Designing an antibody against 6-carboxy-5,6,7,8-tetrahydropterin synthase

The site considered here poses a mixed chemical problem. One part is crowded with arginines and carboxylates, so a charge placed on the binder may meet a partner and a rival at once. Beside it runs a loop rich in alanine and glycine, which offers little beyond methyl groups and exposed backbone. The target is 6-carboxy-5,6,7,8-tetrahydropterin synthase from an unclassified member of the Gemmatimonadota, and the binder is an antibody Fv. All the structures and binding effects described here are computed, and none has been measured.

Target sequence: MGYLTRVVEFTATHRFPDQPEFAGATKDHSHRYRCLVTIKGAFDPARRGVMSLKAFDALLEREIVARFDGRHINEDIAAFAAGSWLATGEALAVYVWDRIVAAGLPQGVALHGVRIEESPHLYSEYYGER

Starting Fv: VH: QVQLQQSGPELVRPGASVKMSCKASGYTFTDYLMHWVKQRPGQALEWIGMISTYNGIATLNQKFRGKATLNVDKSSNTAYMQLSSLTSEDSAVYYCARFSTPTAYWGQGTTLTVSS VL: DIQMTQSPASLSASVGETVTITCRASENIENRLTWYQQKQGKSPQLLVYNANKLAEGVPSRFSGSGSGTQFSLKINSLQPEDFGGYFCQHSYSGKSTFGGGTKLEVK

Structure prediction before any mutation:
Amino acid sequence: MGYLTRVVEFTATHRFPDQPEFAGATKDHSHRYRCLVTIKGAFDPARRGVMSLKAFDALLEREIVARFDGRHINEDIAAFAAGSWLATGEALAVYVWDRIVAAGLPQGVALHGVRIEESPHLYSEYYGER
Amino acid sequence: QVQLQQSGPELVRPGASVKMSCKASGYTFTDYLMHWVKQRPGQALEWIGMISTYNGIATLNQKFRGKATLNVDKSSNTAYMQLSSLTSEDSAVYYCARFSTPTAYWGQGTTLTVSS
Amino acid sequence: DIQMTQSPASLSASVGETVTITCRASENIENRLTWYQQKQGKSPQLLVYNANKLAEGVPSRFSGSGSGTQFSLKINSLQPEDFGGYFCQHSYSGKSTFGGGTKLEVK
Repeated sequence: MGYLTRVVEFTATHRFPDQPEFAGATKDHSHRYRCLVTIKGAFDPARRGVMSLKAFDALLEREIVARFDGRHINEDIAAFAAGSWLATGEALAVYVWDRIVAAGLPQGVALHGVRIEESPHLYSEYYGER
Repeated sequence: QVQLQQSGPELVRPGASVKMSCKASGYTFTDYLMHWVKQRPGQALEWIGMISTYNGIATLNQKFRGKATLNVDKSSNTAYMQLSSLTSEDSAVYYCARFSTPTAYWGQGTTLTVSS
Repeated sequence: DIQMTQSPASLSASVGETVTITCRASENIENRLTWYQQKQGKSPQLLVYNANKLAEGVPSRFSGSGSGTQFSLKINSLQPEDFGGYFCQHSYSGKSTFGGGTKLEVK
């Protein structure tokens, strides 16, 4: 059983609802996000790793970077529109998890975790527990 | 290519209801909001509302509360708008639209004529 | 809600002239302003987003400017295909507001 982590980055803008508990974050602001995706599966040291790195990179570019980079999360992404999910690191991690699961991984490969880093000092993780 | 294909023209009597559709193709339907916009002949555009195609929650312009109802069907990639209690003021072209920088996509419009 | 005031409501010009259309927001909207062209009987077409960025395929004779509350769309050296309707849009928090529009007619 091997674990493989790939990191992608994107810049996106968001805001929180105009409510007292969100004071200071109710206007548009941007983060340079890092998204760490960890998969697990069998590998063969003589023949192959857990997953093709090319395929893994292509999946993450399509499902994460193309979706978020340069976007306004609340205006451009239906899951985070007003009345839907808040654009917290935790919710972004769940959203990314759901996208990867729906896109599918190769047989024998499972998603282990998604980590969203909003700043050097703040990250959120999701491991598939609902 | 992204396309928004709207249902055909409607001719209805006052007091009736009408349901029009907007079928999306060329992108993942549940990724983007769907907006609805009204344009009476020779007049400015009015925003009716938007719906999250992800969870079906709508936000309406207050002017259209009680008039318009928005829904989506994820399985057919189709957004719907129902207009109720129709009057001549509802005669207009209605657009669906996807407003997503750096792009904006509009349907071709559905003409609604309410006549006695 | 934010109101968008567009001027002029109509404008006559000749091919080769330069025209400017303006849009004023009732409060600061930073650069969240979009310009569309709309030919009679047709769906709107995106010209400019984020106040000053040209959409793909839009000729360079179009330009957008402004920030805050005052915005302009400039069309240099008008071509026959440029006559038609123009309007601005502001979107924030999922909601949209449109300017009243400008009809650009051949003199």

Numbering runs sequentially along each chain. Antibody residues are labelled heavy or light, and residues with neither label belong to the target. At the start, heavy D31 forms salt bridges with R67 and R99, while CDR-H2 lies against the loop that begins at A78. Light R32 pairs with D28, and CDR-L3 reaches R15 and E75. Each variant is built from, and compared with, the best design so far, which we call the template.

1. Computed for heavy S52N: tighter binding to the target. The serine, in CDR-H2, hydrogen-bonds to the backbone of A78. Asparagine keeps that bond and also rests against A78. Its slightly longer side chain probably fills the space beside the loop better while still giving the backbone a polar partner. This variant becomes the template.

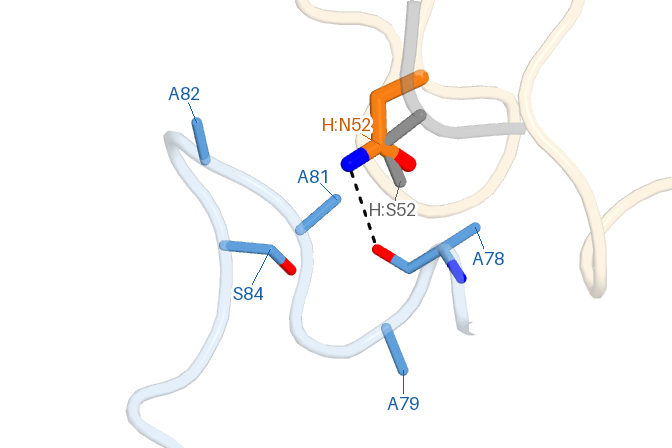
Heavy S52N beside target A78, A79, A81, A82 and S84, with the old side chain in gray, the new one in orange and the target residues in blue. Each close-up shows one of several predicted models, with close polar atoms joined by dashes; some don't hold up in repeat predictions, and the text doesn't count them.

2. According to the structural model, heavy S100D with heavy P102R increases binding. In CDR-H3, the serine has no lasting contact and the proline only grazes R71. The aspartate forms a salt bridge with R71 and lies against D76, while the arginine hydrogen-bonds to the backbone of D69 and stretches along G70 and R71. Heavy T101 gains a backbone hydrogen bond to D76, and heavy N52 a hydrogen bond to S84. Each new charge also has a like-charged neighbour, D76 for the aspartate and R71 for the arginine, but the added contacts appear to outweigh this. The credit belongs to the pair, and both mutations enter the template.

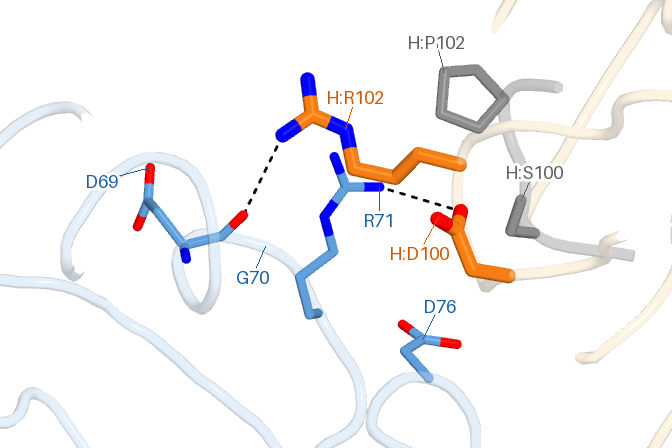
Heavy S100D and P102R with target D69, G70, R71 and D76.

3. Heavy N52R with light E30Y is a large predicted loss for binding. In the template, heavy N52 bonds to A78 and S84, and light E30, in CDR-L1, sits near the like-charged D28. The variant cannot be placed on the target with any confidence, so there are no new contacts to interpret. Arginine may be too long for its place against the loop, but either mutation could be responsible. The template stands.

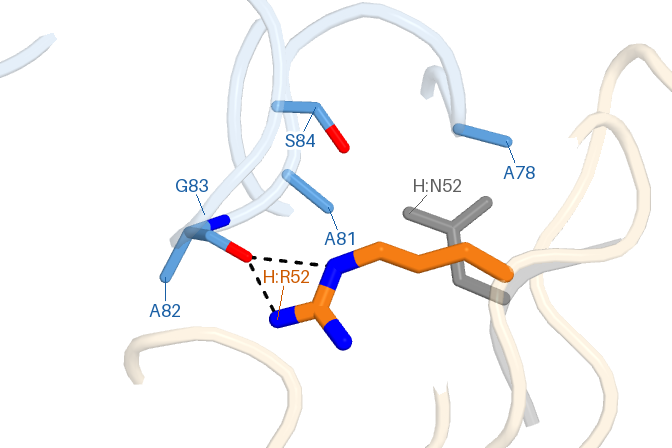
Heavy N52R with target A78, A81, A82, G83 and S84.

4. Computed for heavy Y32D with light Y92R: essentially unaltered binding. In CDR-H1, the aspartate replaces the tyrosine's hydrogen bond and packing at R67 with a salt bridge, but heavy D31 loses its own bridge to R67. In CDR-L3, the arginine gives up similar contacts with R15, now a like-charged neighbour, and pairs with D28, which light R32 releases. These new bridges seem largely to displace existing ones, and neither mutation is kept.

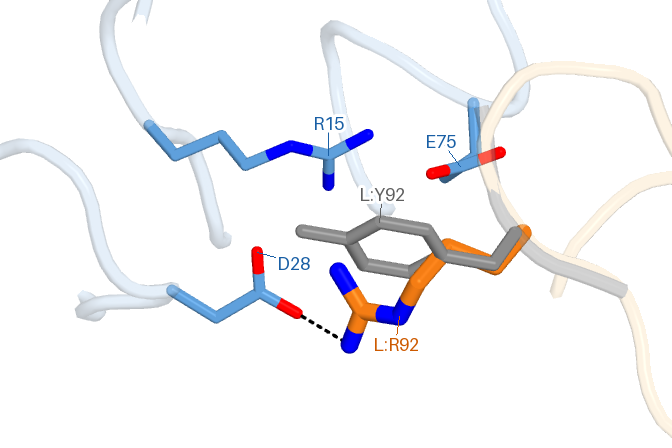
Light Y92R with target R15, D28 and E75.

5. According to the structural model, heavy N52A greatly decreases binding. Alanine cannot make the amide's hydrogen bonds to the A78 backbone and S84, and its methyl group only brushes A78, A81 and S84. With a single mutation, we can attribute the loss to this side chain, probably through both its polarity and its reach. The template keeps asparagine.

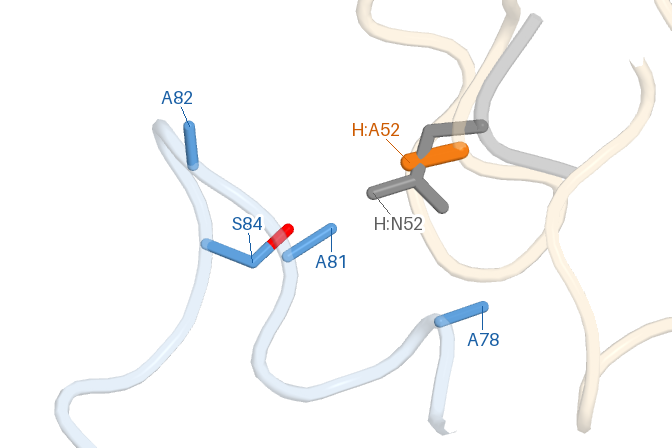
Heavy N52A with target A78, A81, A82 and S84.

6. Heavy N52Q is a large predicted loss for binding. Glutamine carries the same amide one methylene farther out. It still bonds to S84, but loses both the hydrogen bond and the packing at A78. Nearby, heavy Y54 leaves W85 and heavy N55 loses its bond to S84. The amide apparently has to sit at a particular distance from the antibody backbone, and the template is unchanged.

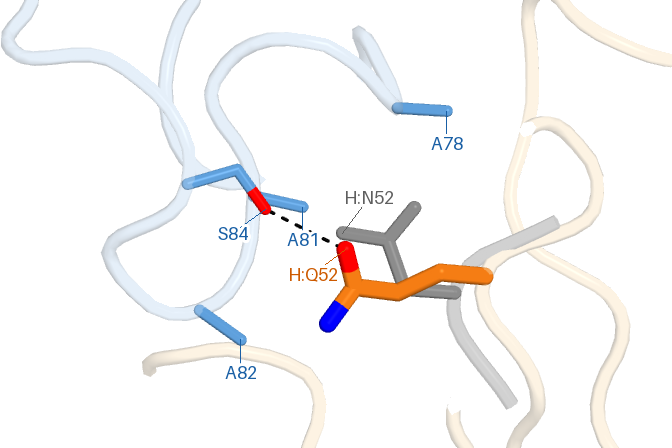
Heavy N52Q with target A78, A81, A82 and S84.

7. Computed for heavy T101D with heavy R102I: much weaker binding. The threonine hydrogen-bonds to D76 through both side chain and backbone. Aspartate keeps the backbone bond and reaches the backbone of H72, but brings another negative charge up to D76, already next to heavy D100. Isoleucine touches R71 but lacks the arginine's contacts with D69 and G70. Heavy D31 and heavy Y32 also lose hydrogen bonds to R67. Repulsion and lost contacts may both contribute, and the pair is discarded.

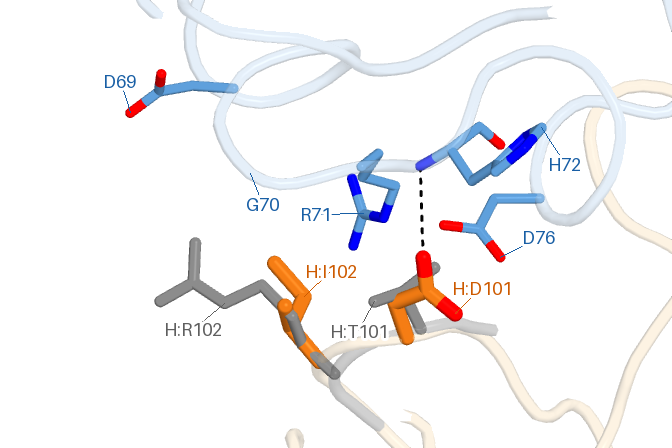
Heavy T101D and R102I with target D69, G70, R71, H72 and D76.

8. According to the structural model, heavy Y54E with heavy R102P decreases binding. The tyrosine, in CDR-H2, covers A78, A79 and W85, whereas glutamate scarcely reaches A78 and is a poor chemical match for that nonpolar patch. The restored proline makes no lasting contact, so the arginine's hold on D69, G70 and R71 is gone. Since both positions lose contacts, we cannot divide the blame. The template stays as it is.

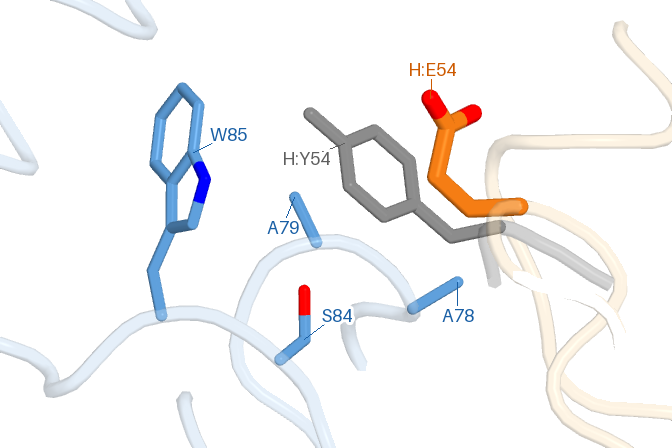
Heavy Y54E with target A78, A79, S84 and W85.

9. Light G94E is predicted to be roughly binding-neutral. The glycine, in CDR-L3, makes a backbone hydrogen bond to E75. Glutamate loses it and merely skims A82. Elsewhere, heavy D100 and heavy T101 settle against R71, while heavy D31 loses its packing and salt bridge at R67. These changes may cancel, and the mutation is not adopted.

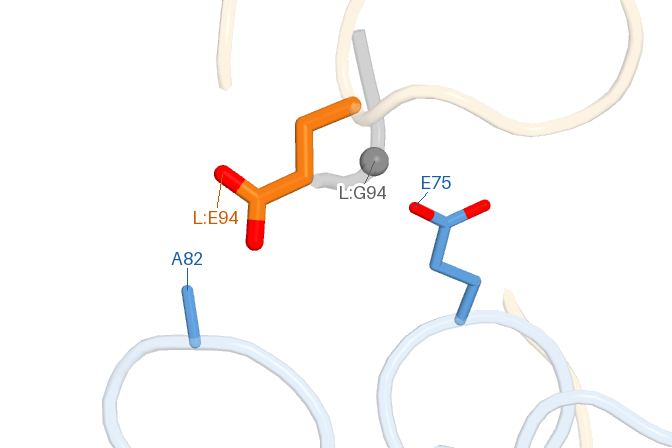
Light G94E with target E75 and A82.

10. Computed for heavy Y54L: tighter binding to the target. Leucine keeps the tyrosine's contact with A78 and A79 but gives up W85. Heavy N55 gains a hydrogen bond to the A82 backbone, and light Y92 now touches and hydrogen-bonds to D28. Against this, heavy D31 loses its salt bridge and packing at R67, and heavy Y32 its hydrogen bond there. A compact aliphatic group suits two alanines and may let CDR-H2 seat more closely, although these mixed changes do not fully explain the gain. This variant is the new template.

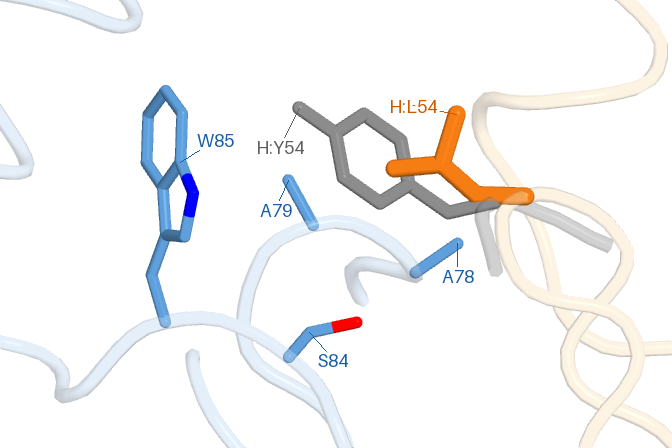
Heavy Y54L with target A78, A79, S84 and W85.

11. According to the structural model, heavy Y32R with heavy D100S sharply decreases binding. The tyrosine's packing against R67 is lost, and the arginine that replaces it bonds to the D76 backbone but approaches the positive R71. Serine still touches D76 but cannot form the aspartate's salt bridge with R71. Heavy D31 also trades its bridge to R99 for one to R67. The likely difficulty is that R71 loses a counter-charge just as it gains a positive neighbour. Neither mutation is retained.

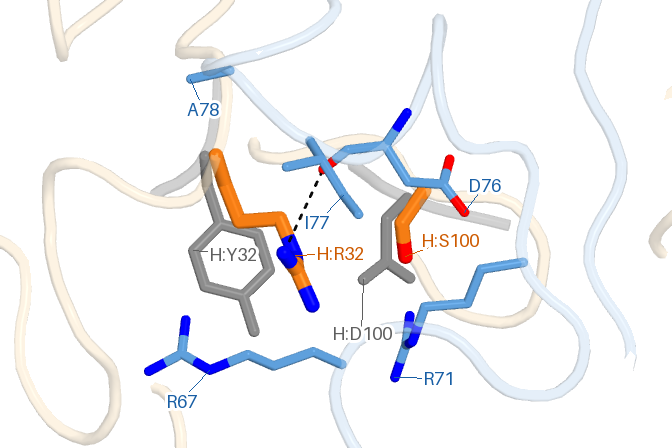
Heavy Y32R and D100S with target R67, R71, D76, I77 and A78.

12. Heavy N52F is a large predicted loss for binding. In the current template, the asparagine hydrogen-bonds to S84 and to the backbones of A78 and A82. Phenylalanine lies against A78, A79 and A82 but can make none of those bonds. The antibody shifts on the target, and heavy D31 loses its backbone bonds to R67 and A78. Nonpolar bulk seems a poor substitute for the amide, even on an alanine-rich loop, so asparagine stays.

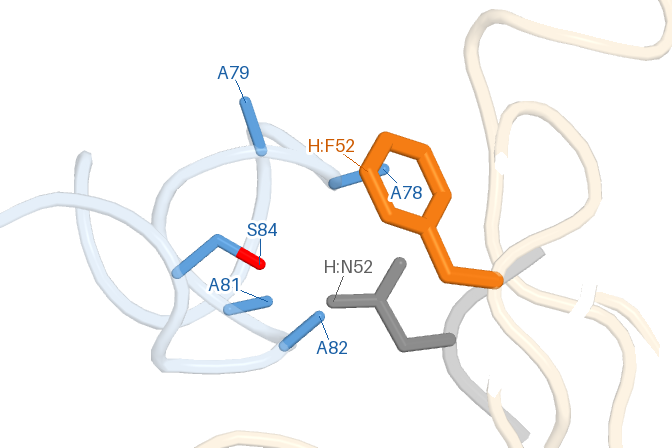
Heavy N52F with target A78, A79, A81, A82 and S84.

13. Computed for heavy N52Y with heavy T53Q: weaker binding to the target. The tyrosine spreads over A78, A79, A82 and G83, but its hydroxyl replaces none of the asparagine's hydrogen bonds. Glutamine loses the threonine's faint contact with A78. The antibody again shifts, breaking the backbone bond between heavy D31 and A78 and drawing heavy L33 off A81 and heavy L54 off A78. The resemblance to variant 12 suggests that the ring is responsible, though its effect is not isolated. The template is retained.

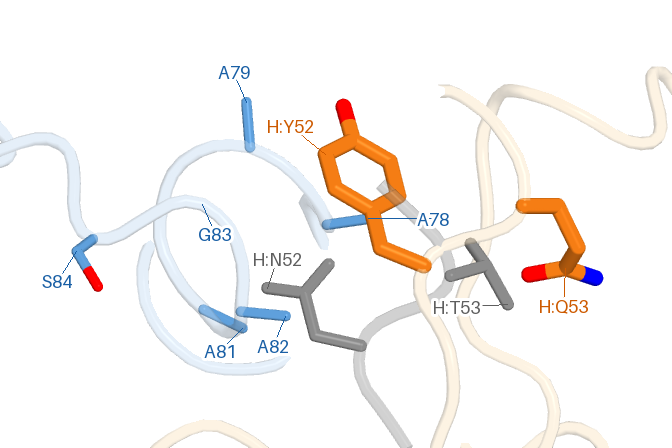
Heavy N52Y and T53Q with target A78, A79, A81, A82, G83 and S84.

14. According to the structural model, heavy N52S decreases binding. Returned to this position, serine hardly reaches A78 and makes none of the amide's bonds to A78, A82 or S84. Heavy N55 loses a bond to the G83 backbone, and light Y92 leaves D28. In agreement with variant 1, serine appears too short to engage the loop fully, and the template keeps asparagine.

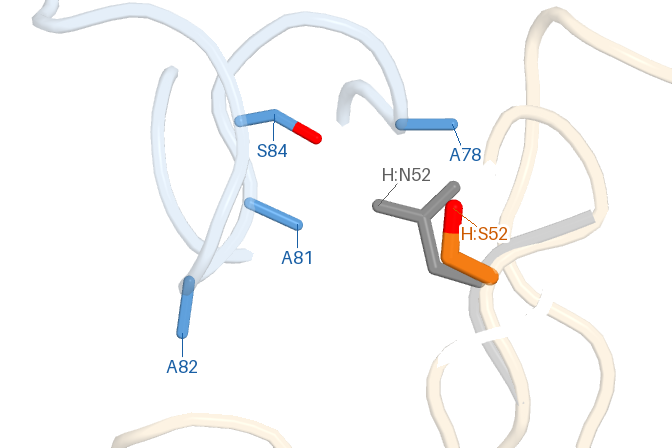
Heavy N52S with target A78, A81, A82 and S84.

The best design overall is variant 10, which carries heavy S52N, Y54L, S100D and P102R on an unchanged light chain. It is predicted to bind far better than the starting Fv, and its interface is modelled with confidence.

Final Fv: VH: QVQLQQSGPELVRPGASVKMSCKASGYTFTDYLMHWVKQRPGQALEWIGMINTLNGIATLNQKFRGKATLNVDKSSNTAYMQLSSLTSEDSAVYYCARFDTRTAYWGQGTTLTVSS VL: DIQMTQSPASLSASVGETVTITCRASENIENRLTWYQQKQGKSPQLLVYNANKLAEGVPSRFSGSGSGTQFSLKINSLQPEDFGGYFCQHSYSGKSTFGGGTKLEVK

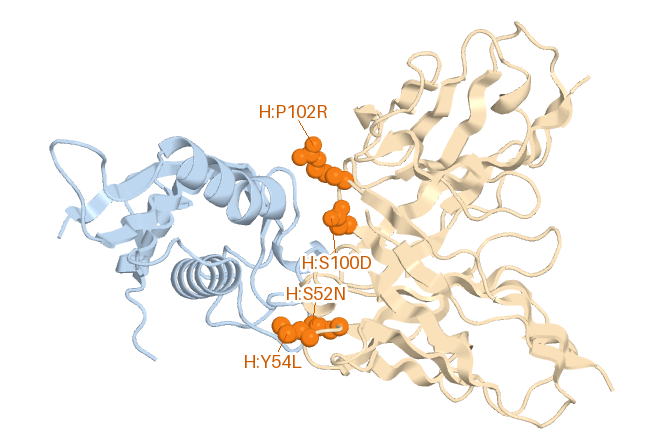
The whole final complex, with the target in pale blue, the antibody in pale orange and the side chains that differ from the start as orange spheres.

What, then, does this target want from a binder? On the loop from A78 to S84, the predictions favor short amides that bond to the backbone and to S84, as heavy N52 and heavy N55 do. Heavy position 52 is the most clearly constrained, since every design with a smaller, longer or aromatic residue there falls behind. At heavy position 54, they favor a compact hydrophobic side chain over A78 and A79, with leucine ahead of tyrosine.

In the charged region, the predictions favor heavy D100 and heavy R102 together: a carboxylate for R71 and a long side chain that can donate a hydrogen bond to the D69 backbone. Between them, the neutral heavy T101 bonds to D76. Heavy D31, heavy Y32, light R32 and light Y92 complete the interface at R99, R67, D28 and R15, while the CDR-L3 backbone holds E75. The predictions argue against carboxylates at heavy positions 54 and 101 and a positive charge at heavy position 32, although each was tried only alongside another mutation. They also show no clear reward for new salt bridges that displace existing ones.